# Mutating a nanobody against a GIY-YIG nuclease

The target is a bacterial GIY-YIG nuclease family protein.

Target sequence: MDGGLYLLLLRLDEPEEITVGRLGRFEFPSGYYIYVGRAKRGLYSRAARHRRGSKRPRWHIDYLRERADWVGVEVRFGQDGECELARKVAELPGAEELVPGFGSSDCGCRTHLFYFRKLPWEEM

Starting nanobody, numbered sequentially along the chain: QVQLQESGGGLVQAGGSLRLSCAASGRTISDYLMGWFRKAPGKEREFVAAILPSGKLTYYADSVKGRFAFSRDNAKNTVYLQMNSLKPEDTAVYYCVARNFFLKPPSDPSTYDYWGQGTQVTVSS

This is the structural model for those sequences.
């Protein structure tokens, strides 16, 4: 299997109001966003898709990516436990959950998107 | 596997400039956080700079801010460290480093998977 977990890092330079599909309209402050995702197959292809700036939205993250700059991606090949990883990100210093239900319709997690005013190691 | 090869070191007078290069092979570095560390005799390895995969975010040790500029050229699979206004205390072996993750401090040498062999920079007074 060529799937796994990934962490997507985005940066939003200016505050923006964004409509996230049917989830609603939310205010996104400037700063950093970490999104936790999973690909059953084609982990690197999924990461490459998120890197592209212009595409038809399929997931909640696509609406944010249209406005926010791609900064990087961390891949965890062969791993599972998307919600466990999301909970670990939620515990990082400075993490804020701005959009309940973001990317988490298939699990019990509150959200898979986390906002940081500074990168996590900078809040220490 | 990623192999890293530094070049561009040498002897330079204080106030001068050098540009270090680090060429990567084995895999593209486009998804890697890249960095530089340096080691002077009798001292611990010291963080110098890091650059995130997009090339838009860079971090510098306080001792080099304003004097060093880190850049990446993903098409050439190469990164560059422009070192200006060099001082004798910049004398060290400079190591190019790489890792695939970004949630740990870039200043922690234990978090880097790949290390180059190093290039000597000597700044004479």
């Amino acid at each position: 299997m060529d799937g796994g977990l990934y962490l997507l890092l985005l940066r939003l330079d200016e505050p923006e109001e964004i409509t996230v599909g049917r989830l609603g309209r939310f205010e996104f402050p400037s700063g950093y966003y970490i999104y936790v995702g999973r690909a059953k197959r084609g982990l690197y292809s999924r990461a490459a898709r998120h890197r592209r700036g212009s595409k038809r939205p399929r997931w909640h993250i696509d609406y944010l990516r249209e406005r926010a700059d791609w900064v990087g991606v961390e891949v965890r090949f062969g791993q599972d436990g998307e919600c466990e990883l999301a909970r670990k990100v939620a515990e990082l210093p400075g993490a804020e959950e701005l959009v309940p239900g973001f990317g988490s319709s298939d699990c019990g997690c509150r959200t898979h998107l986390f906002y940081f005013r500074k990168l996590p190691w900078e809040e220490m | 596997q990623v192999q890293l090869q530094e070049s561009g070191g040498g002897l330079v007078q204080a106030g001068g400039s050098l540009r270090l290069s680090c060429a990567a092979s084995g895999r593209t570095i486009s998804d890697y956080l890249m960095g530089w560390f340096r080691k002077a005799p009798g001292k611990e390895r010291e963080f110098v700079a890091a650059i995130l995969p997009s090339g838009k975010l860079t971090y510098y040790a306080d001792s080099v801010k304003g004097r060093f500029a880190f850049s990446r050229d993903n098409a050439k699979n190469t990164v560059y460290l422009q070192m200006n206004s060099l001082k004798p205390e910049d004398t060290a072996v400079y190591y190019c480093v790489a890792r695939n993750f970004f949630l740990k401090p870039p200043s922690d040498p234990s978090t880097y998977d790949y290390w180059g062999q190093g290039t000597q920079v000597t700044v004479s007074s």

None of these nanobodies was made or tested, so every structure and binding effect below is a computed prediction.

## CDR2 and the target strand around W70

The first mutant was P53I, in the nanobody's CDR2, where the proline rested against W70 and G72 on a target strand. The modelled interaction got much weaker than that of the reference, the best design so far and at this point the starting nanobody. No reliable binding pose emerged. Isoleucine branches right beside the backbone, which may be awkward so close to the strand.

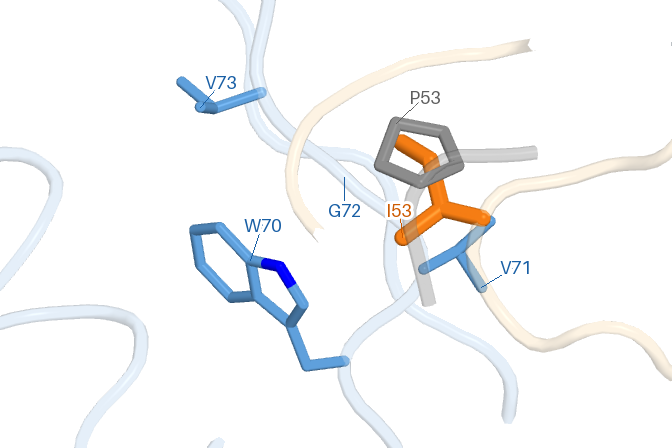
P53I near target residues W70, V71, G72 and V73, with the old side chain in gray, the new one in orange and the target's residues in blue. Only one of the repeated predictions is pictured each time, with dashes for its possible hydrogen bonds; some don't hold up in repeat predictions, and the text doesn't count them.

P53F put an aromatic ring in place of the same proline. The calculation had no real preference, and the reference stayed. Phenylalanine kept the contacts with the target's W70 and G72, so neither proline's rigidity nor its small size seemed essential. A flat ring may lie against this surface more easily than a branched chain.

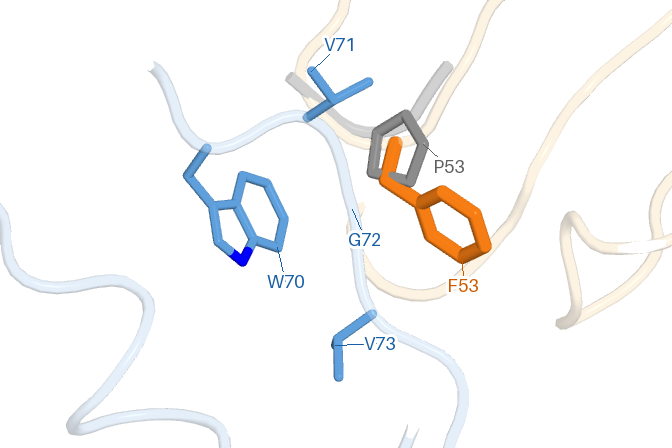
P53F beside the target's W70, V71, G72 and V73.

P53K offered the target's W70 and G72 a long, positively charged side chain instead. This was computed to be highly unfavorable, and the complex could not be modelled with confidence. A charge may be poorly suited to a spot that accepted the nonpolar rings of proline and phenylalanine.

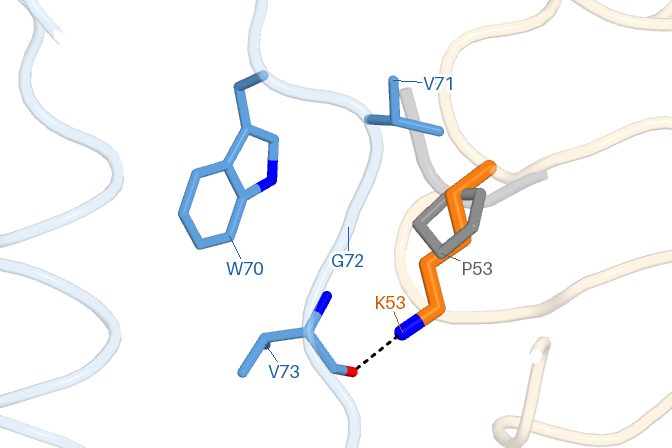
P53K with target residues W70 through V73.

## CDR2 and CDR3 across the interface

The next mutant combined L57R in CDR2 with K104S in CDR3. L57 had leaned on the target's Y32, while K104 only grazed its W121. The pair was expected to be a weaker binder than the reference and was dropped. With an uncertain pose and two simultaneous changes, neither mutation could be singled out as the cause.

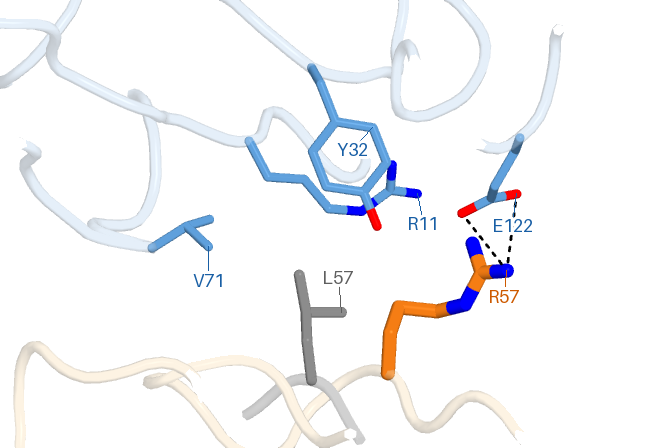
L57R among target residues R11, Y32, V71 and E122.

N100F changed a CDR3 asparagine that lightly brushed V73, E74 and V75 on the target strand. The calculation disfavored it, and no dependable pose was found. A phenyl ring cannot hydrogen bond as an amide does, which could matter beside a strand's exposed backbone.

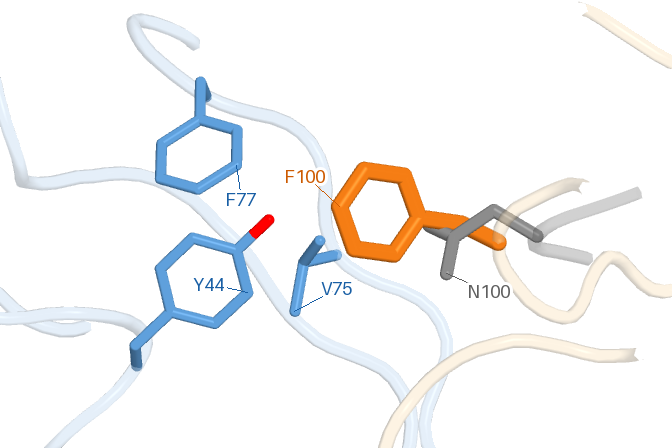
N100F with the target's Y44, V75 and F77.

K104G removed the lysine side chain that had only just reached the target's W121. The mutant was far inferior by the score and had no trustworthy pose. So faint a contact hardly explains the loss. The lysine may help shape CDR3, which would also fit the result for the pair containing K104S.

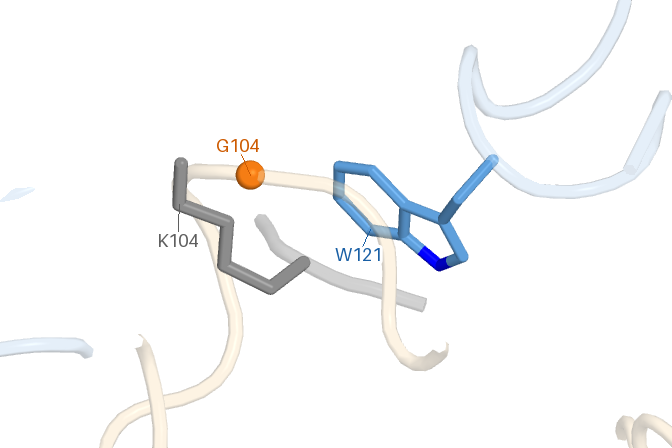
K104G next to the target's W121.

N100Q and F101N then changed adjacent CDR3 residues. N100 had been in loose touch with the target's V73 to V75, and F101 had lain against its E74. The modelled interaction got stronger, and this mutant became the reference. Both new side chains packed against E74, while the nanobody's S54 slipped away from the target's W70. Amides plausibly suit an acidic neighbor, and glutamine reaches farther than asparagine, but the gain belongs to the pair.

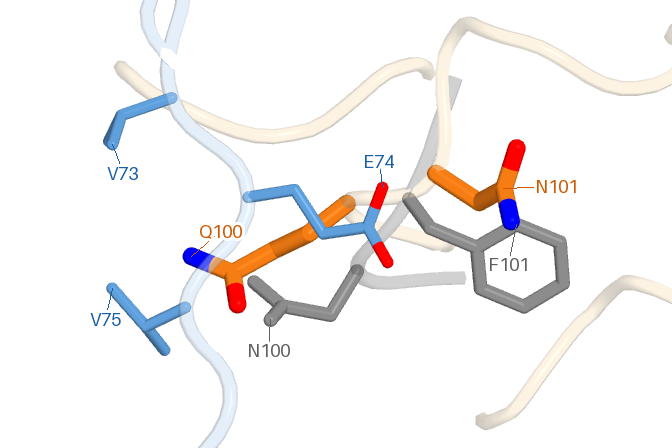
N100Q and F101N along the target's V73, E74 and V75.

S54L and P105F came together next. S54, in CDR2, now only skimmed the target's W70 and V71, while P105, in CDR3, sat against its W121 and M124. The combination was computed to be unfavorable and was set aside. L54 reached V71, F105 kept the proline's partners, and the nanobody's Y59 gained packing on the target's E122. However, nanobody residues D31, L52 and P53 lost their packing on the target's V73, V71 and G72, respectively. The added bulk may have shifted the nanobody along the strand.

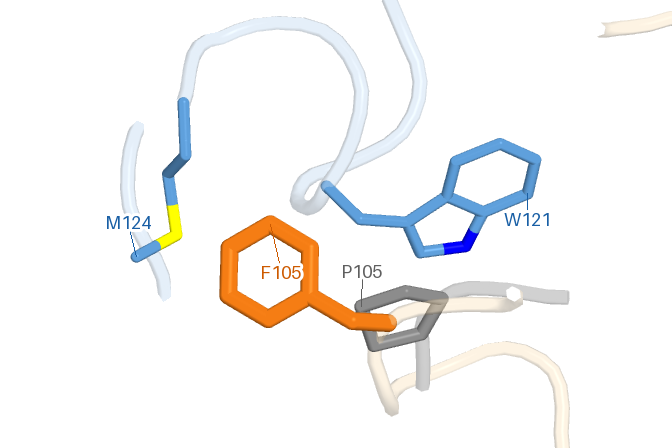
P105F with target residues W121 and M124.

## CDR1 near the target's R51

S30A took the hydroxyl off a CDR1 serine that made glancing contact with R51, on a target helix. Predicted binding was essentially unchanged, so the serine stayed. Alanine lightly touched the target's R51 and W70, suggesting that the hydroxyl contributed little in this reference.

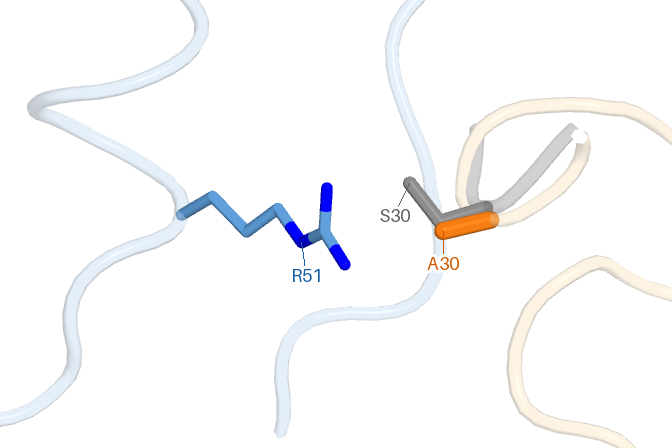
S30A near the target's R51.

## Around the target's E74, W70 and Y32

N101W placed tryptophan where the CDR3 asparagine met the target's E74. This mutant was expected to be a much weaker binder, and its pose was unreliable. The starting design had accommodated phenylalanine here, so an aromatic ring as such was probably not the trouble. The larger indole may simply not have fitted.

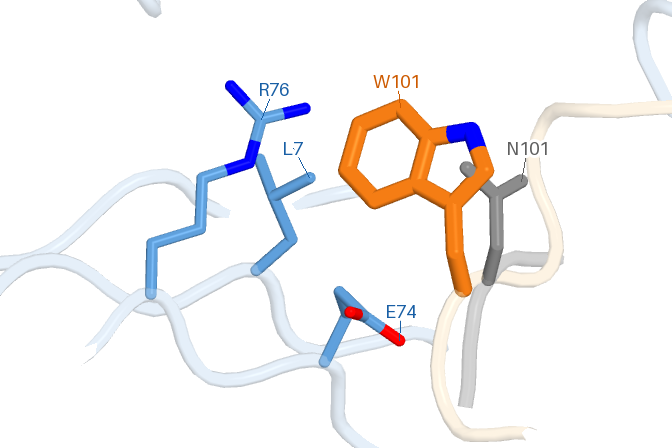
N101W with the target's L7, E74 and R76.

S54L was then tried alone, replacing the serine that skimmed the target's W70 and V71. It was about level with the reference by the score and was not kept. Leucine packed on W70 and the nanobody's L52 reached the target's L119, but CDR1 lost a hydrogen bond from R27 to the target's Y44 and the packing of D31 on the target's V73. These changes may have cancelled out. The result also suggested that the earlier double mutant suffered from P105F, alone or in combination.

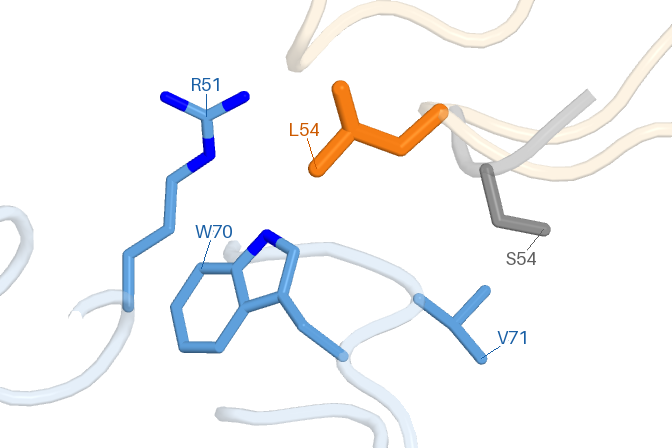
S54L among target residues R51, W70 and V71.

L57F exchanged the CDR2 leucine resting on the target's Y32 for phenylalanine. The modelled interaction was about as strong as before, and the reference held. The ring settled against the target's R11 instead, apparently trading one contact for another of similar worth.

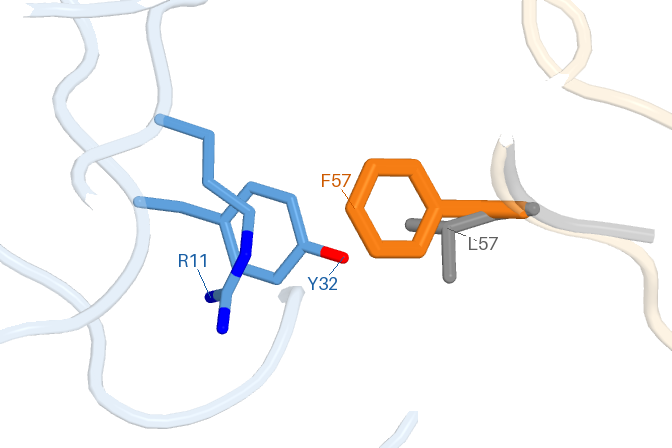
L57F with the target's R11 and Y32.

N101Q lengthened the CDR3 amide touching the target's E74 by one carbon. The calculation neither favored nor disfavored it, so asparagine remained. Q101 still packed on E74, but the nanobody's Q100 no longer did, as though the two glutamines competed for one partner.

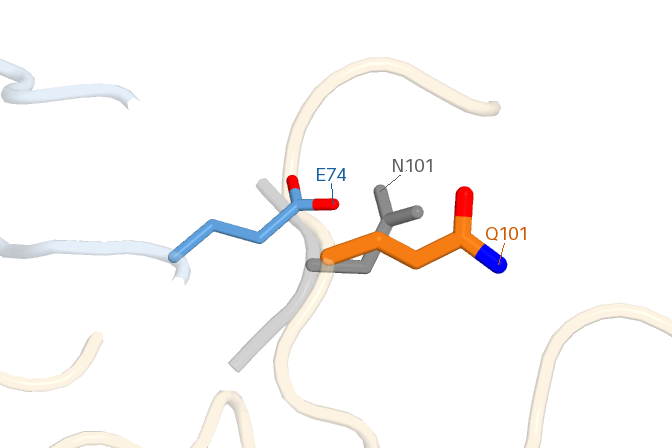
N101Q beside the target's E74.

## The target helices at W121 and R51

Y59N shrank a CDR2 tyrosine that packed on the target's W121 and hydrogen bonded to its E122. The effect was computed to be roughly neutral, and the mutation was not adopted. Asparagine kept the W121 contact without the hydrogen bond. The nanobody's L52 and L57 shifted from the target's V71 and Y32 toward its L119, W121 and E122, and P53 left the target's G72. This repacking may have made up for the missing tyrosine.

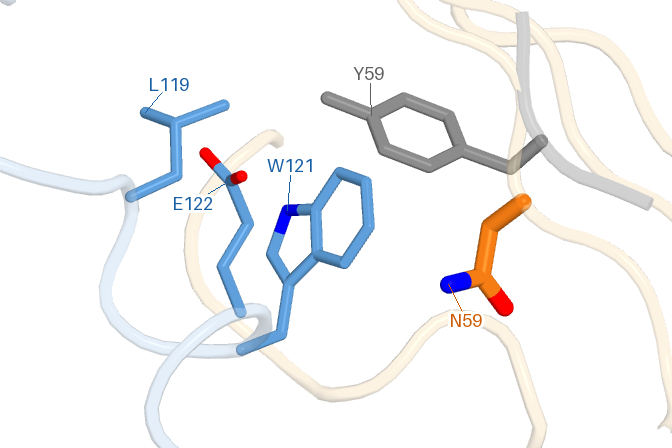
Y59N with target residues L119, W121 and E122.

D31W and Y59G altered two anchoring residues at once. D31, in CDR1, had a salt bridge to the target's R51, a hydrogen bond to its W70 and packing on its V73, while Y59 held the target's W121 and E122. The mutant was expected to bind about as well as the reference, which stayed in place.

W31 spread across the target's Y44, A47, A48 and V73, whereas G59 made no lasting contact. Elsewhere, the nanobody's L52 replaced its P105 against the target's W121, S54 regained the target's W70, N101 hydrogen bonded to the target's E74, and R27 left the target's Y44. New nonpolar packing may have offset the lost polar bonds, though the two mutations cannot be judged separately.

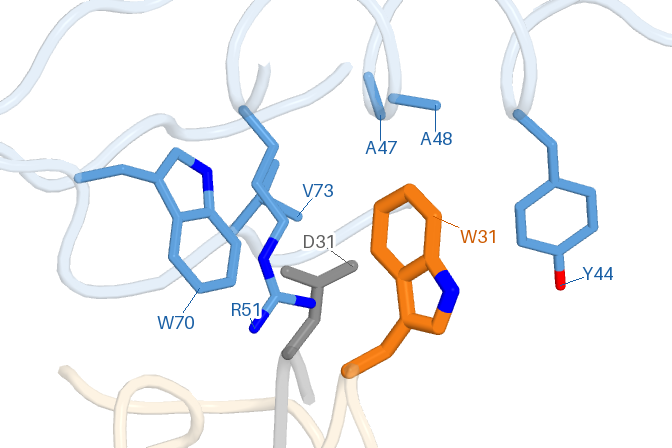
D31W among the target's Y44, A47, A48, R51, W70 and V73.

## CDR3 beside the target's E74

N101D turned the asparagine against the target's E74 into an acid. The modelled interaction hardly changed, and the reference was retained. Aspartate stayed against E74 despite their like charges, while the nanobody's Q100 lost that contact and its Y59 gained packing on the target's L119 and E122. The repulsion may have been softened by water or balanced by those gains.

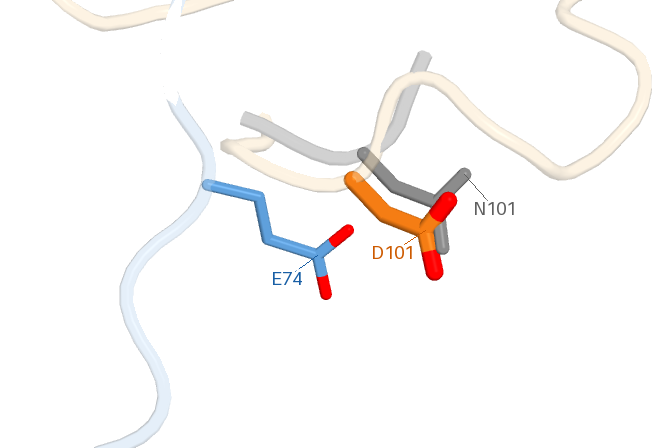
N101D next to the target's E74.

## CDR2 from the target's V71 to E122

S54T added a methyl group to the serine lying loosely over the target's W70 and V71. The calculation favored it, making it the new reference. Threonine packed on V71, and the nanobody's D31, L52 and Y59 gained packing on the target's G72, L119 and E122, respectively. In exchange, L52 and P53 left the target's V71 and G72, and the nanobody's K56 lost its salt bridge to the target's D69. Since leucine had brought no gain, a compact side chain that adds packing while keeping a hydroxyl may be the better fit.

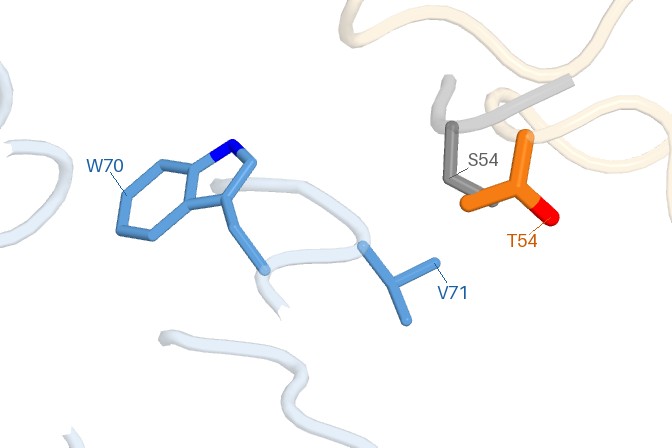
S54T with target residues W70 and V71.

L57R, this time without K104S, replaced the leucine on the target's Y32. The mutant was expected to be a stronger binder and became the reference. Arginine formed a salt bridge with the target's E122, a likely source of the gain and a bond that neither leucine nor phenylalanine can make. This casts suspicion on K104S in the earlier pair, although the reference had also changed since then.

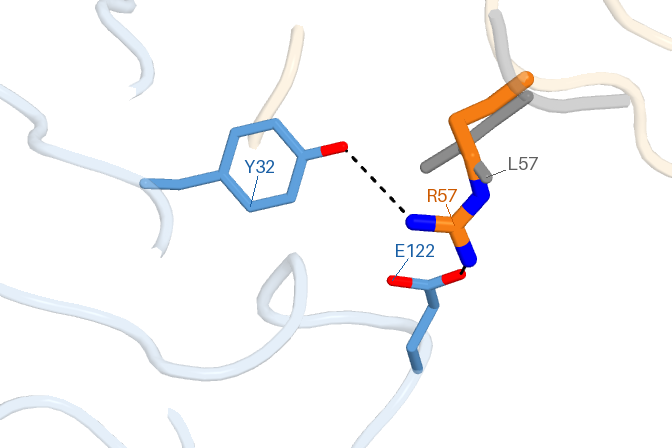
L57R with the target's Y32 and E122.

## What this target wants from a binder

The best design carried S54T, L57R, N100Q and F101N. It was far superior to the starting nanobody by the score, and its interface was predicted with confidence.

Final nanobody: QVQLQESGGGLVQAGGSLRLSCAASGRTISDYLMGWFRKAPGKEREFVAAILPTGKRTYYADSVKGRFAFSRDNAKNTVYLQMNSLKPEDTAVYYCVARQNFLKPPSDPSTYDYWGQGTQVTVSS

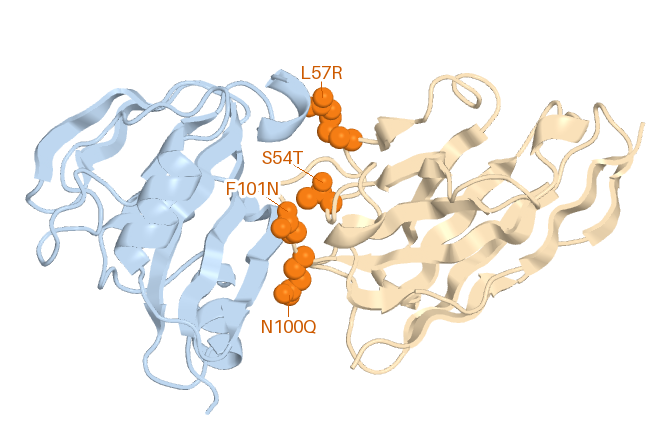
The final complex, with the target in pale blue, the nanobody in pale orange and the side chains that differ from the start as orange spheres.

The predictions favor a nonpolar core. In the final model, the nanobody's F102 and L103 covered the target's L7, L9, G72, V73 and L92, while its L33, L52, Y59, P105 and P106 gathered around the target's W121. Proline at nanobody position 53 and a compact threonine at 54 met the target's V71.

Around that core, the predictions favor matched polar partners. The nanobody's R57 paired with the target's E122, and its D31 with the target's R51. Q100, introduced together with N101, hydrogen bonded to the backbone of the target's V73 and V75. Nanobody positions 30 and 59 were forgiving, and 101 accepted asparagine, glutamine or aspartate.

The calculations argue against isoleucine or lysine at nanobody position 53, phenylalanine at 100, tryptophan at 101 and glycine at 104. Serine at 104 and phenylalanine at 105 also look risky, though each was tried only as part of a pair.